Designing a Helical Minibinder Against Nocardia RsbW

A protein surface rich in leucine and valine poses a particular chemical problem. Nonpolar side chains offer no hydrogen bonds to steer a partner, so a binder must match them by shape, while also accommodating any charges along their edge. The site considered here, on the serine/threonine-protein kinase RsbW from Nocardia, is such a surface, built from helices with adjoining strands and loops.

The target sequence is MRVGGGHSAKCSGRRHPGISKQAQIRLVPVDLGSLLRVINISAEQGLRSTPVEIGVAATVSQLPIVRGLAETLVLLSDFTLDEVADIRLAVDEACSTLIAIATPGSTLRCRFTVGDDDLLVHVTGIAATEGLPDQRSFGWHVLRTLTDEVTTTQEPFDQAASGHPTIVEFRRVRGKA

The starting binder, 65 residues long, is MSEEEKEDIERERLDERAIKSLEEMMKKLKKQGDDSEEHRETMEFLEFMKEALERKERRVRRRRR

A model of the two together, with the target as the first chain:
Amino acid sequence: MRVGGGHSAKCSGRRHPGISKQAQIRLVPVDLGSLLRVINISAEQGLRSTPVEIGVAATVSQLPIVRGLAETLVLLSDFTLDEVADIRLAVDEACSTLIAIATPGSTLRCRFTVGDDDLLVHVTGIAATEGLPDQRSFGWHVLRTLTDEVTTTQEPFDQAASGHPTIVEFRRVRGKA
Amino acid sequence: MSEEEKEDIERERLDERAIKSLEEMMKKLKKQGDDSEEHRETMEFLEFMKEALERKERRVRRRRR
């Protein structure tokens, strides 16, 4: 309980020992490279921003799954139609960017956190070679145009993953209609 | 047709597309035959989101005249 609103917060001066499932869903690999994991925290426990994460094979054939989940979350979260369209395209571009450099057979993980004022999307892939996504590309320009903030980072080679963990993260603030 | 009506129709179309996507995800998960607690919780969450979209869609239709 960090800043929880403040008004009636005194009742939870102690951590919420019975806090609903903070990390309820574990990833279970499935045949065909599809992996679905939902990290769910019950809203009844007062937590707002519950991350939802999906893992899929890092291939373009899996993009419809990721788009469907992103669209669902945004539609349920009172974003405008224009925002839904922008976020859907931004998710597509972020995922495609990482798929283009992905180690064959690797997993793409997309985490969505819907907050009070924004959506945070965190996409992780395993790059086959060292090097950040090309930030001068048309796709990167699309990401910068459709979002309020976008960044990318890369971790050192990870032997277990057989590649470089690479992150593309963007944020879209509500109210851009 | 008013601009508000056009937006409502578009929202309904997007909701229906999202519902179909959720149904496909749930179908894939059922085929896995996984009976773990994590699998069940995931199915429940997907169903919850699908039902939430369905409730939202009904409210829009009722308000649209």

All structures and binding effects described here are computed, and none has been measured.

The binder meets the target with two helices. On the first, E7, E10 and R11 gather around target L81, L14 lies against L75, A18 and L22 rest on T72, and M25 reaches I65 and L69. Binder R17 forms a salt bridge with target E71. On the second helix, E38 meets target R26, T42 touches L36, F45 covers V38 and V52, and M49, A52 and L53 surround L76. Each mutant is made from the best design so far, called the parent, and compared with it.

The first mutant is T42A, which trims a second-helix threonine that touches target L36. Predicted binding is essentially unchanged, and the parent stays. The alanine makes no lasting contact and the binder shifts, which suggests that the contact with L36 is dispensable.

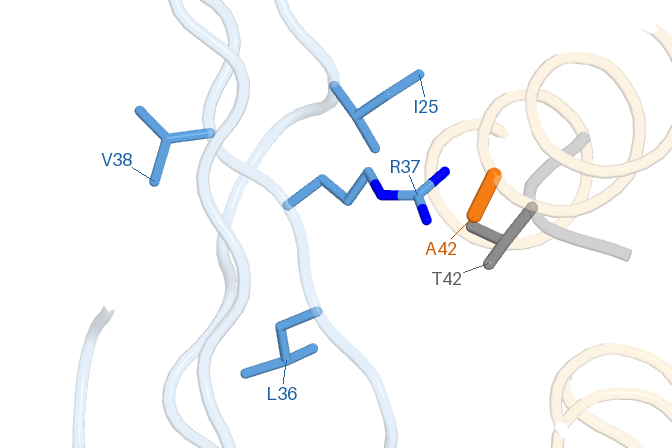
T42A near target I25, L36, R37 and V38, with the old side chain in gray, the new one in orange and target residues in blue. These views use one predicted model apiece and draw its polar contacts as dashes; some don't hold up in repeat predictions, and the text doesn't count them.

S2T adds a methyl group in the binder's opening loop, where the serine has no steady partner on the target. The swap is computed to be about neutral and is not kept. The pose moves, but the threonine also stays clear of the target, so there is probably little here to gain or lose.

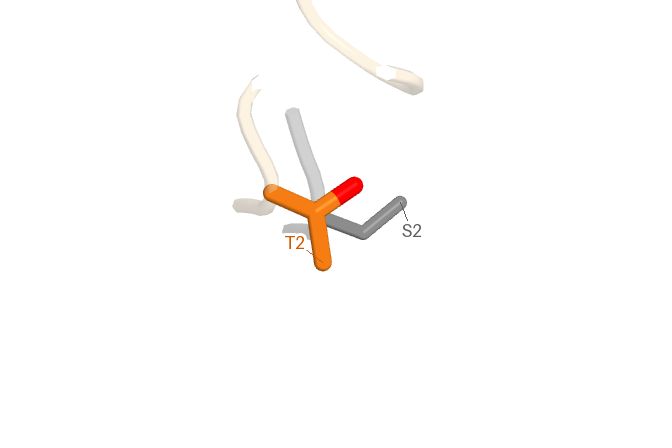
S2T, with the old binder laid onto the new pose and no target residue close enough to draw.

R11H replaces a first-helix arginine that leans on target L81. This is predicted to diminish binding. Histidine still touches L81, and in the shifted pose binder M49 picks up target L69, so lost contacts do not explain the result. A short, rigid ring may suit this spot less well than a long, flexible chain.

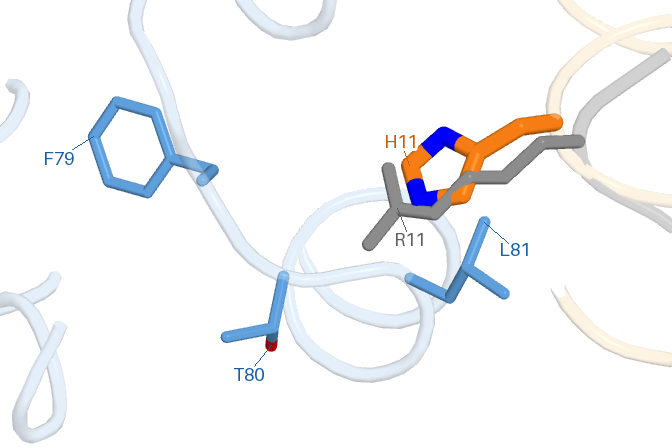
R11H beside target F79, T80 and L81.

T42V returns to the threonine next to target L36, exchanging its hydroxyl for a methyl. Predicted binding is reduced. Valine keeps no steady contact, but neither does the tolerated alanine, so the contacts leave the difference unexplained. A more hydrophobic residue beside a leucine is no guarantee of a better fit.

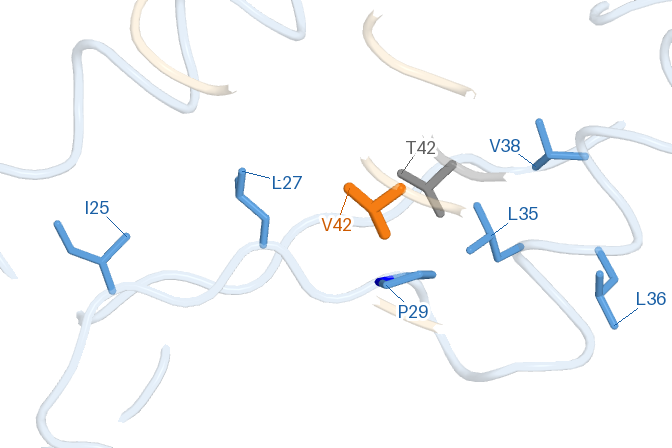
T42V among target I25, L27, P29, L35, L36 and V38.

R17D reverses the charge of the first-helix arginine that pairs with target E71 and sits near the like-charged R88. The swap is computed to be strongly unfavorable, and the binder can no longer be placed reliably. Aspartate might seem a good partner for R88, but it probably turns the attraction to E71 into repulsion.

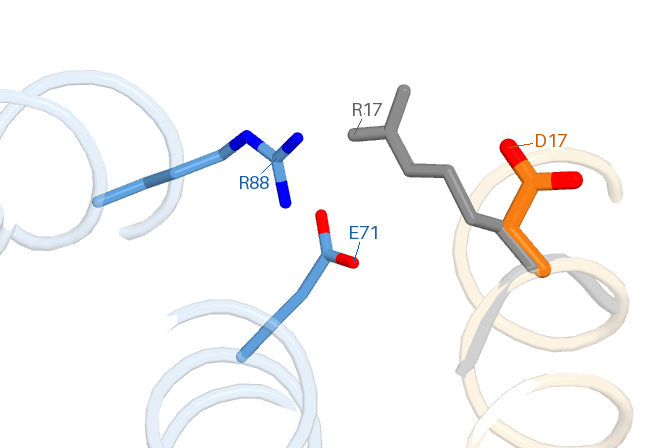
R17D laid onto the parent's pose, with target E71 and R88.

R17M puts a long, uncharged side chain in the same place between target E71 and R88. Predicted binding is greatly reduced, again with no dependable pose. Methionine cannot repel E71, so repulsion alone cannot account for both mutants. The likelier common cause is loss of the salt bridge, which appears to matter more than any strain from R88.

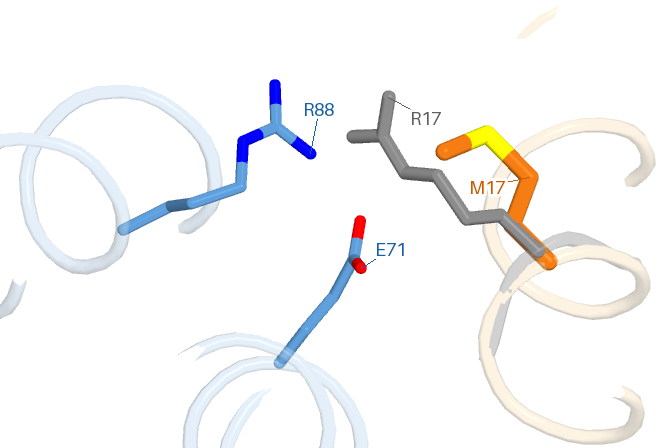
R17M with target E71 and R88.

L22N makes a polar residue of the first-helix leucine that rests on target T72. It is predicted to diminish binding sharply. Asparagine only grazes T72, and the binder shifts, bringing its M49 against target L69. Leucine probably supplies nonpolar bulk that the shorter amide cannot, and it is also the better helix former.

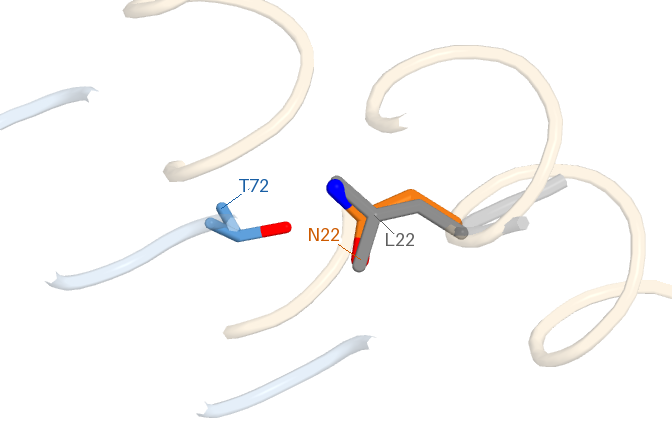
L22N near target T72, with the old binder laid onto the new pose.

E7A+R11Q+S21I+L22Q changes four first-helix residues. E7 and R11 contact target L81, S21 skims G68, and L22 lies on T72. The combination is computed to be highly unfavorable and leaves the binder's position uncertain. Another amide at position 22 is a plausible cause, but simultaneous swaps cannot be judged separately.

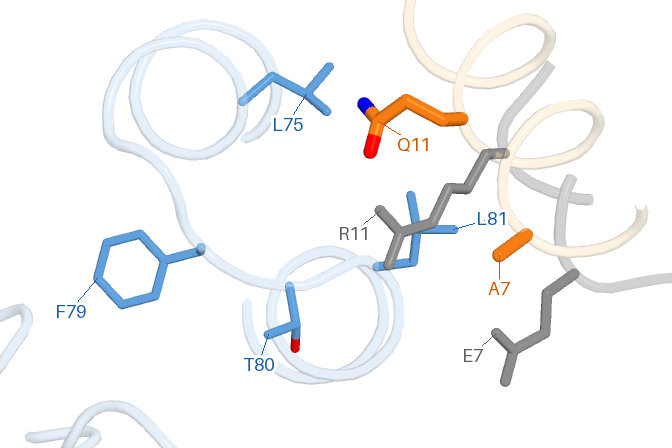
R11Q and E7A with target L75, F79, T80 and L81.

L14D+L22I+E41D+K56R involves both helices. Binder L14 and L22 sit against target L75 and T72, while E41 brushes Q24 and I25, and K56 brushes L75. Predicted binding is much reduced, and no trustworthy arrangement emerges. Three of the swaps are chemically conservative, so suspicion falls on the new charge at position 14, although this mutant cannot establish that.

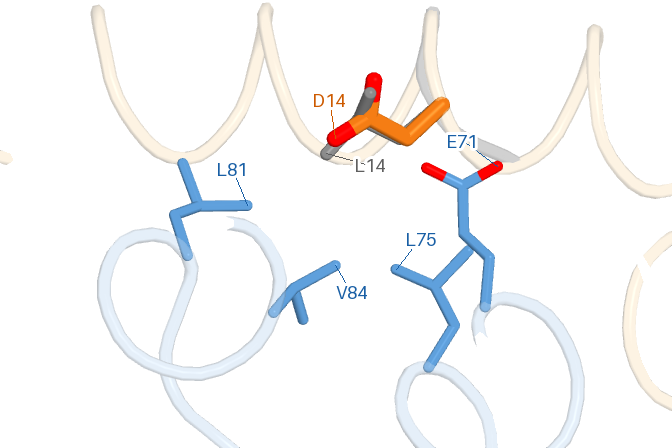
L14D laid onto the parent's pose, with target E71, L75, L81 and V84.

In R17E+K28P+D34M+M49H, the binder residues replaced are the arginine paired with target E71, a lysine just reaching I65, a loop aspartate with no steady partner, and a methionine lying across T72 and L76. The set is predicted to diminish binding severely, with no well-defined complex. An acid facing E71, a proline within a helix and a polar ring on a greasy patch could each contribute.

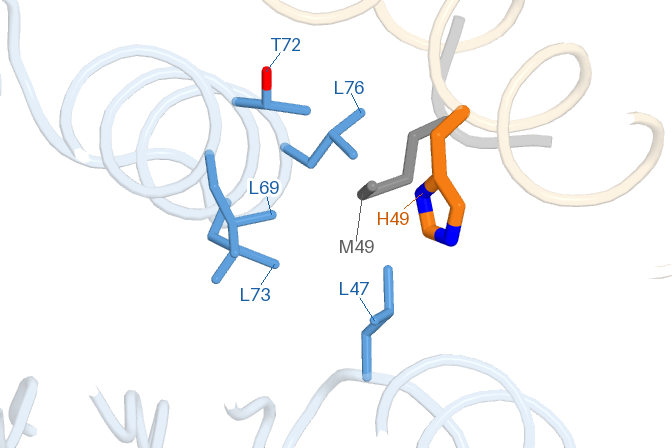
M49H among target L47, L69, T72, L73 and L76.

E10I+L14M+R17Y+M25I alters the first helix where it meets target L81, L75, E71 and the I65 and L69 pair, respectively. Predicted binding is greatly reduced, and the pose becomes unreliable. The new residues are all largely nonpolar, yet they do not make up for what is removed. Losing the charge at position 17 may be explanation enough, so little is learned about the others.

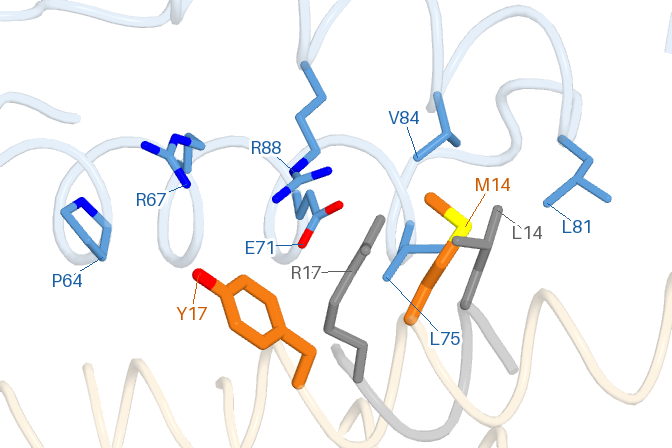
L14M and R17Y with target P64, R67, E71, L75, L81, V84 and R88.

L14D now appears alone, replacing the leucine that lies against target L75. It is computed to be very unfavorable, and the binder finds no convincing placement. This swap is therefore sufficient for a loss like that of the earlier mutant containing it. A carboxylate here would probably give up water to face a leucine, with the acidic E71 nearby.

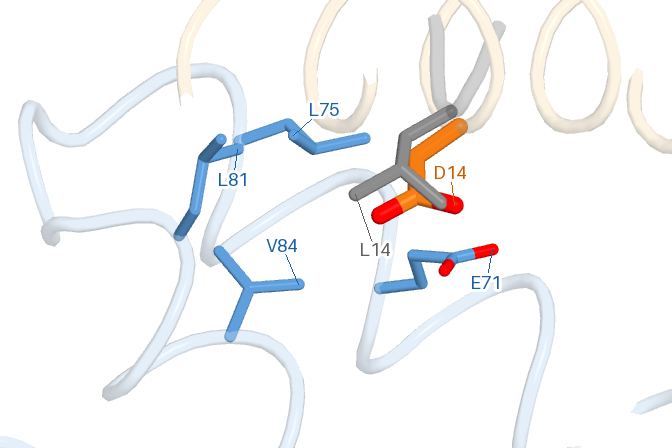
L14D alone, laid onto the parent's pose, with target E71, L75, L81 and V84.

L53A shortens a second-helix leucine in contact with target L76. Predicted binding is substantially reduced. Alanine hardly reaches L76, although binder E38 gains target L27 and binder M49 gains L69 and L73. Alanine suits a helix well, so the loss most likely reflects missing nonpolar bulk, for which the new contacts do not compensate.

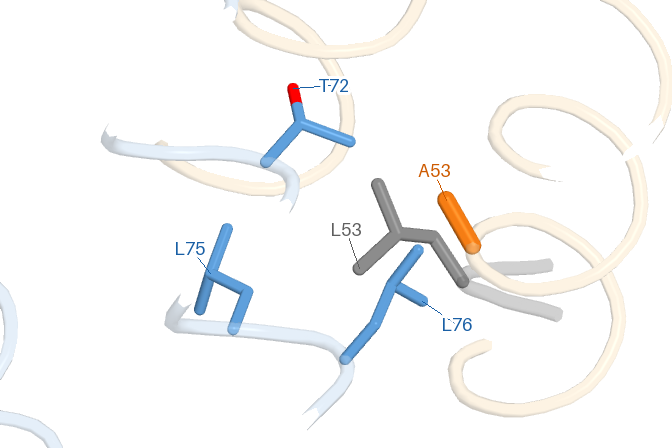
L53A facing target T72, L75 and L76.

R17Y+L29F+E38S+E41P replaces the binder's partner for target E71, a leucine with no steady target contact, and two glutamates, one against R26 and one skimming Q24 and I25. These swaps are predicted to diminish binding greatly, and the pose cannot be trusted. The salt bridge is again impossible and proline may distort the second helix, so the effect of the phenylalanine remains unknown.

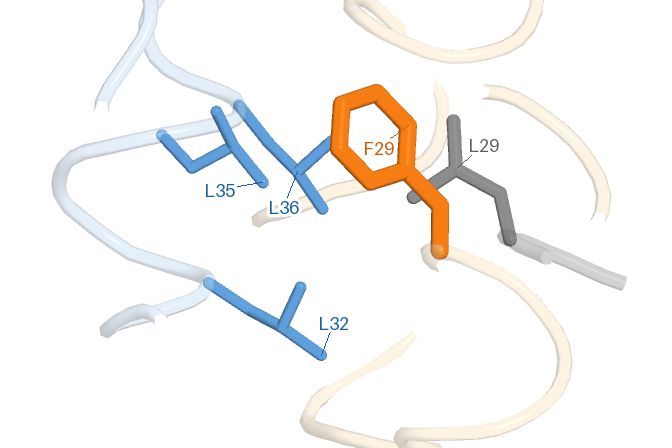
L29F near target L32, L35 and L36.

E5Q+E41S+M49L+K56W falls mostly on the second helix. Binder E5 has no steady partner, E41 skims target Q24 and I25, M49 lies across T72 and L76, and K56 just reaches L75. Predicted binding is improved, and this mutant becomes the parent. L49 sits against target T72 and L73, while Q5, S41 and W56 make no lasting target contact. As the binder shifts, its E7 leaves L81, and its R11 settles against L75 and hydrogen-bonds to that residue's backbone. Leucine may fit the helical surface more snugly than methionine, but the credit belongs to the four swaps together.

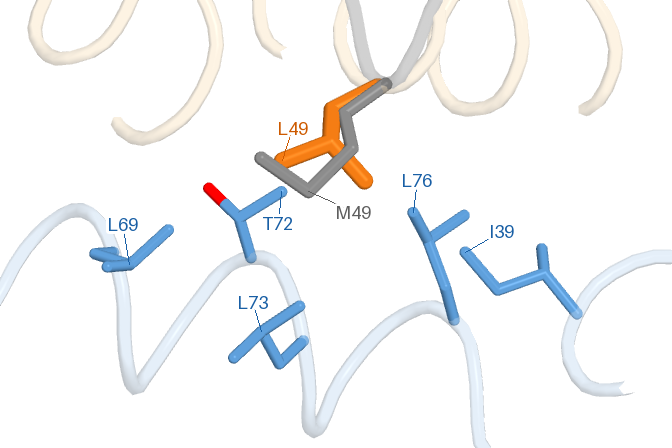
M49L with target I39, L69, T72, L73 and L76, the old binder laid onto the new pose.

F48Y adds a hydroxyl to a second-helix phenylalanine that has no steady target contact in the new parent. Predicted binding is about unchanged, so the phenylalanine stays. The tyrosine reaches target I19 in a shifted pose, but this contact outside the main site seems to add little.

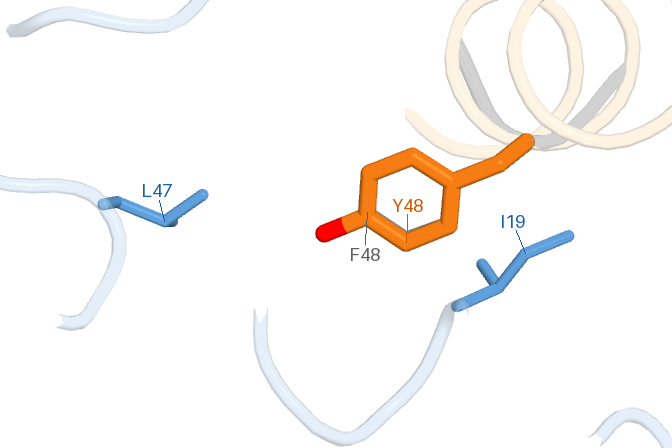
F48Y with target I19 and L47, the old binder laid onto the new pose.

E57I replaces a second-helix glutamate that makes no steady contact with the target. The swap is predicted to boost binding and is carried forward. Isoleucine has no steady partner either, but the pose shifts, and binder F45 and L49 both gain target L47. The benefit is presumably indirect, and the contacts do not show how position 57 brings it about.

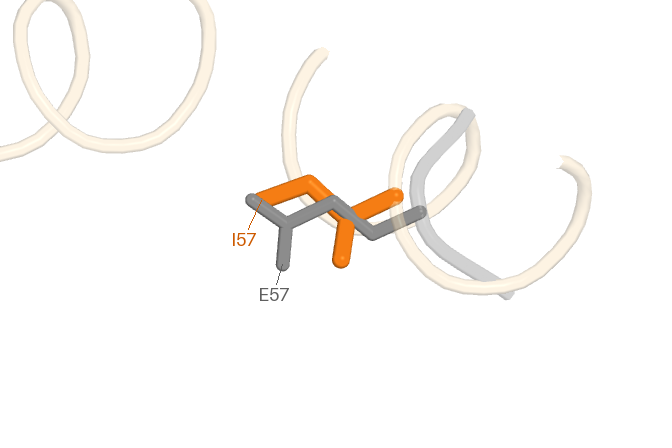
E57I, with the old binder laid onto the new pose and no target residue close enough to draw.

The best design overall is E5Q+E41S+M49L+K56W+E57I. Its predicted binding is greatly improved over the start, and its interface is modelled with confidence.

Its sequence is MSEEQKEDIERERLDERAIKSLEEMMKKLKKQGDDSEEHRSTMEFLEFLKEALERWIRRVRRRRR

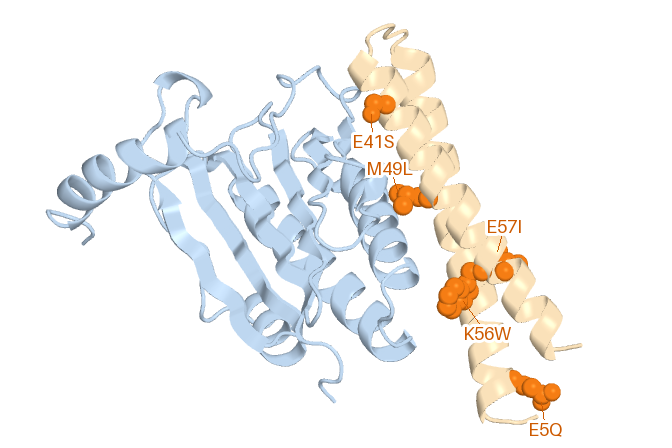
The final complex, with the target in pale blue, the binder in pale orange and the side chains that differ from the start as orange spheres.

For this target, the predictions favor a nonpolar face held in register by a salt bridge. The first helix needs arginine at position 17 for target E71, despite the nearby R88, and a nonpolar residue such as L14 against target L75. Arginine is preferred to histidine at position 11, where it finally meets target L81 and the backbone of L75. Leucine is preferred to asparagine at position 22, although it is not among the final target contacts.

On the second helix, the predictions favor a full-sized hydrophobic side chain at position 53, where leucine ends up spanning target T72, L75 and L76. Binder L49 covers target L47, T72 and L73, though it is never tested alone, and the unvaried F45 covers V38, L47 and V52. Isoleucine is preferred to glutamate at position 57 without a steady contact of its own. The changes to avoid are removing or reversing the charge at 17, placing an acid at 14, an amide at 22 or valine at 42, and shrinking the side chain at 53.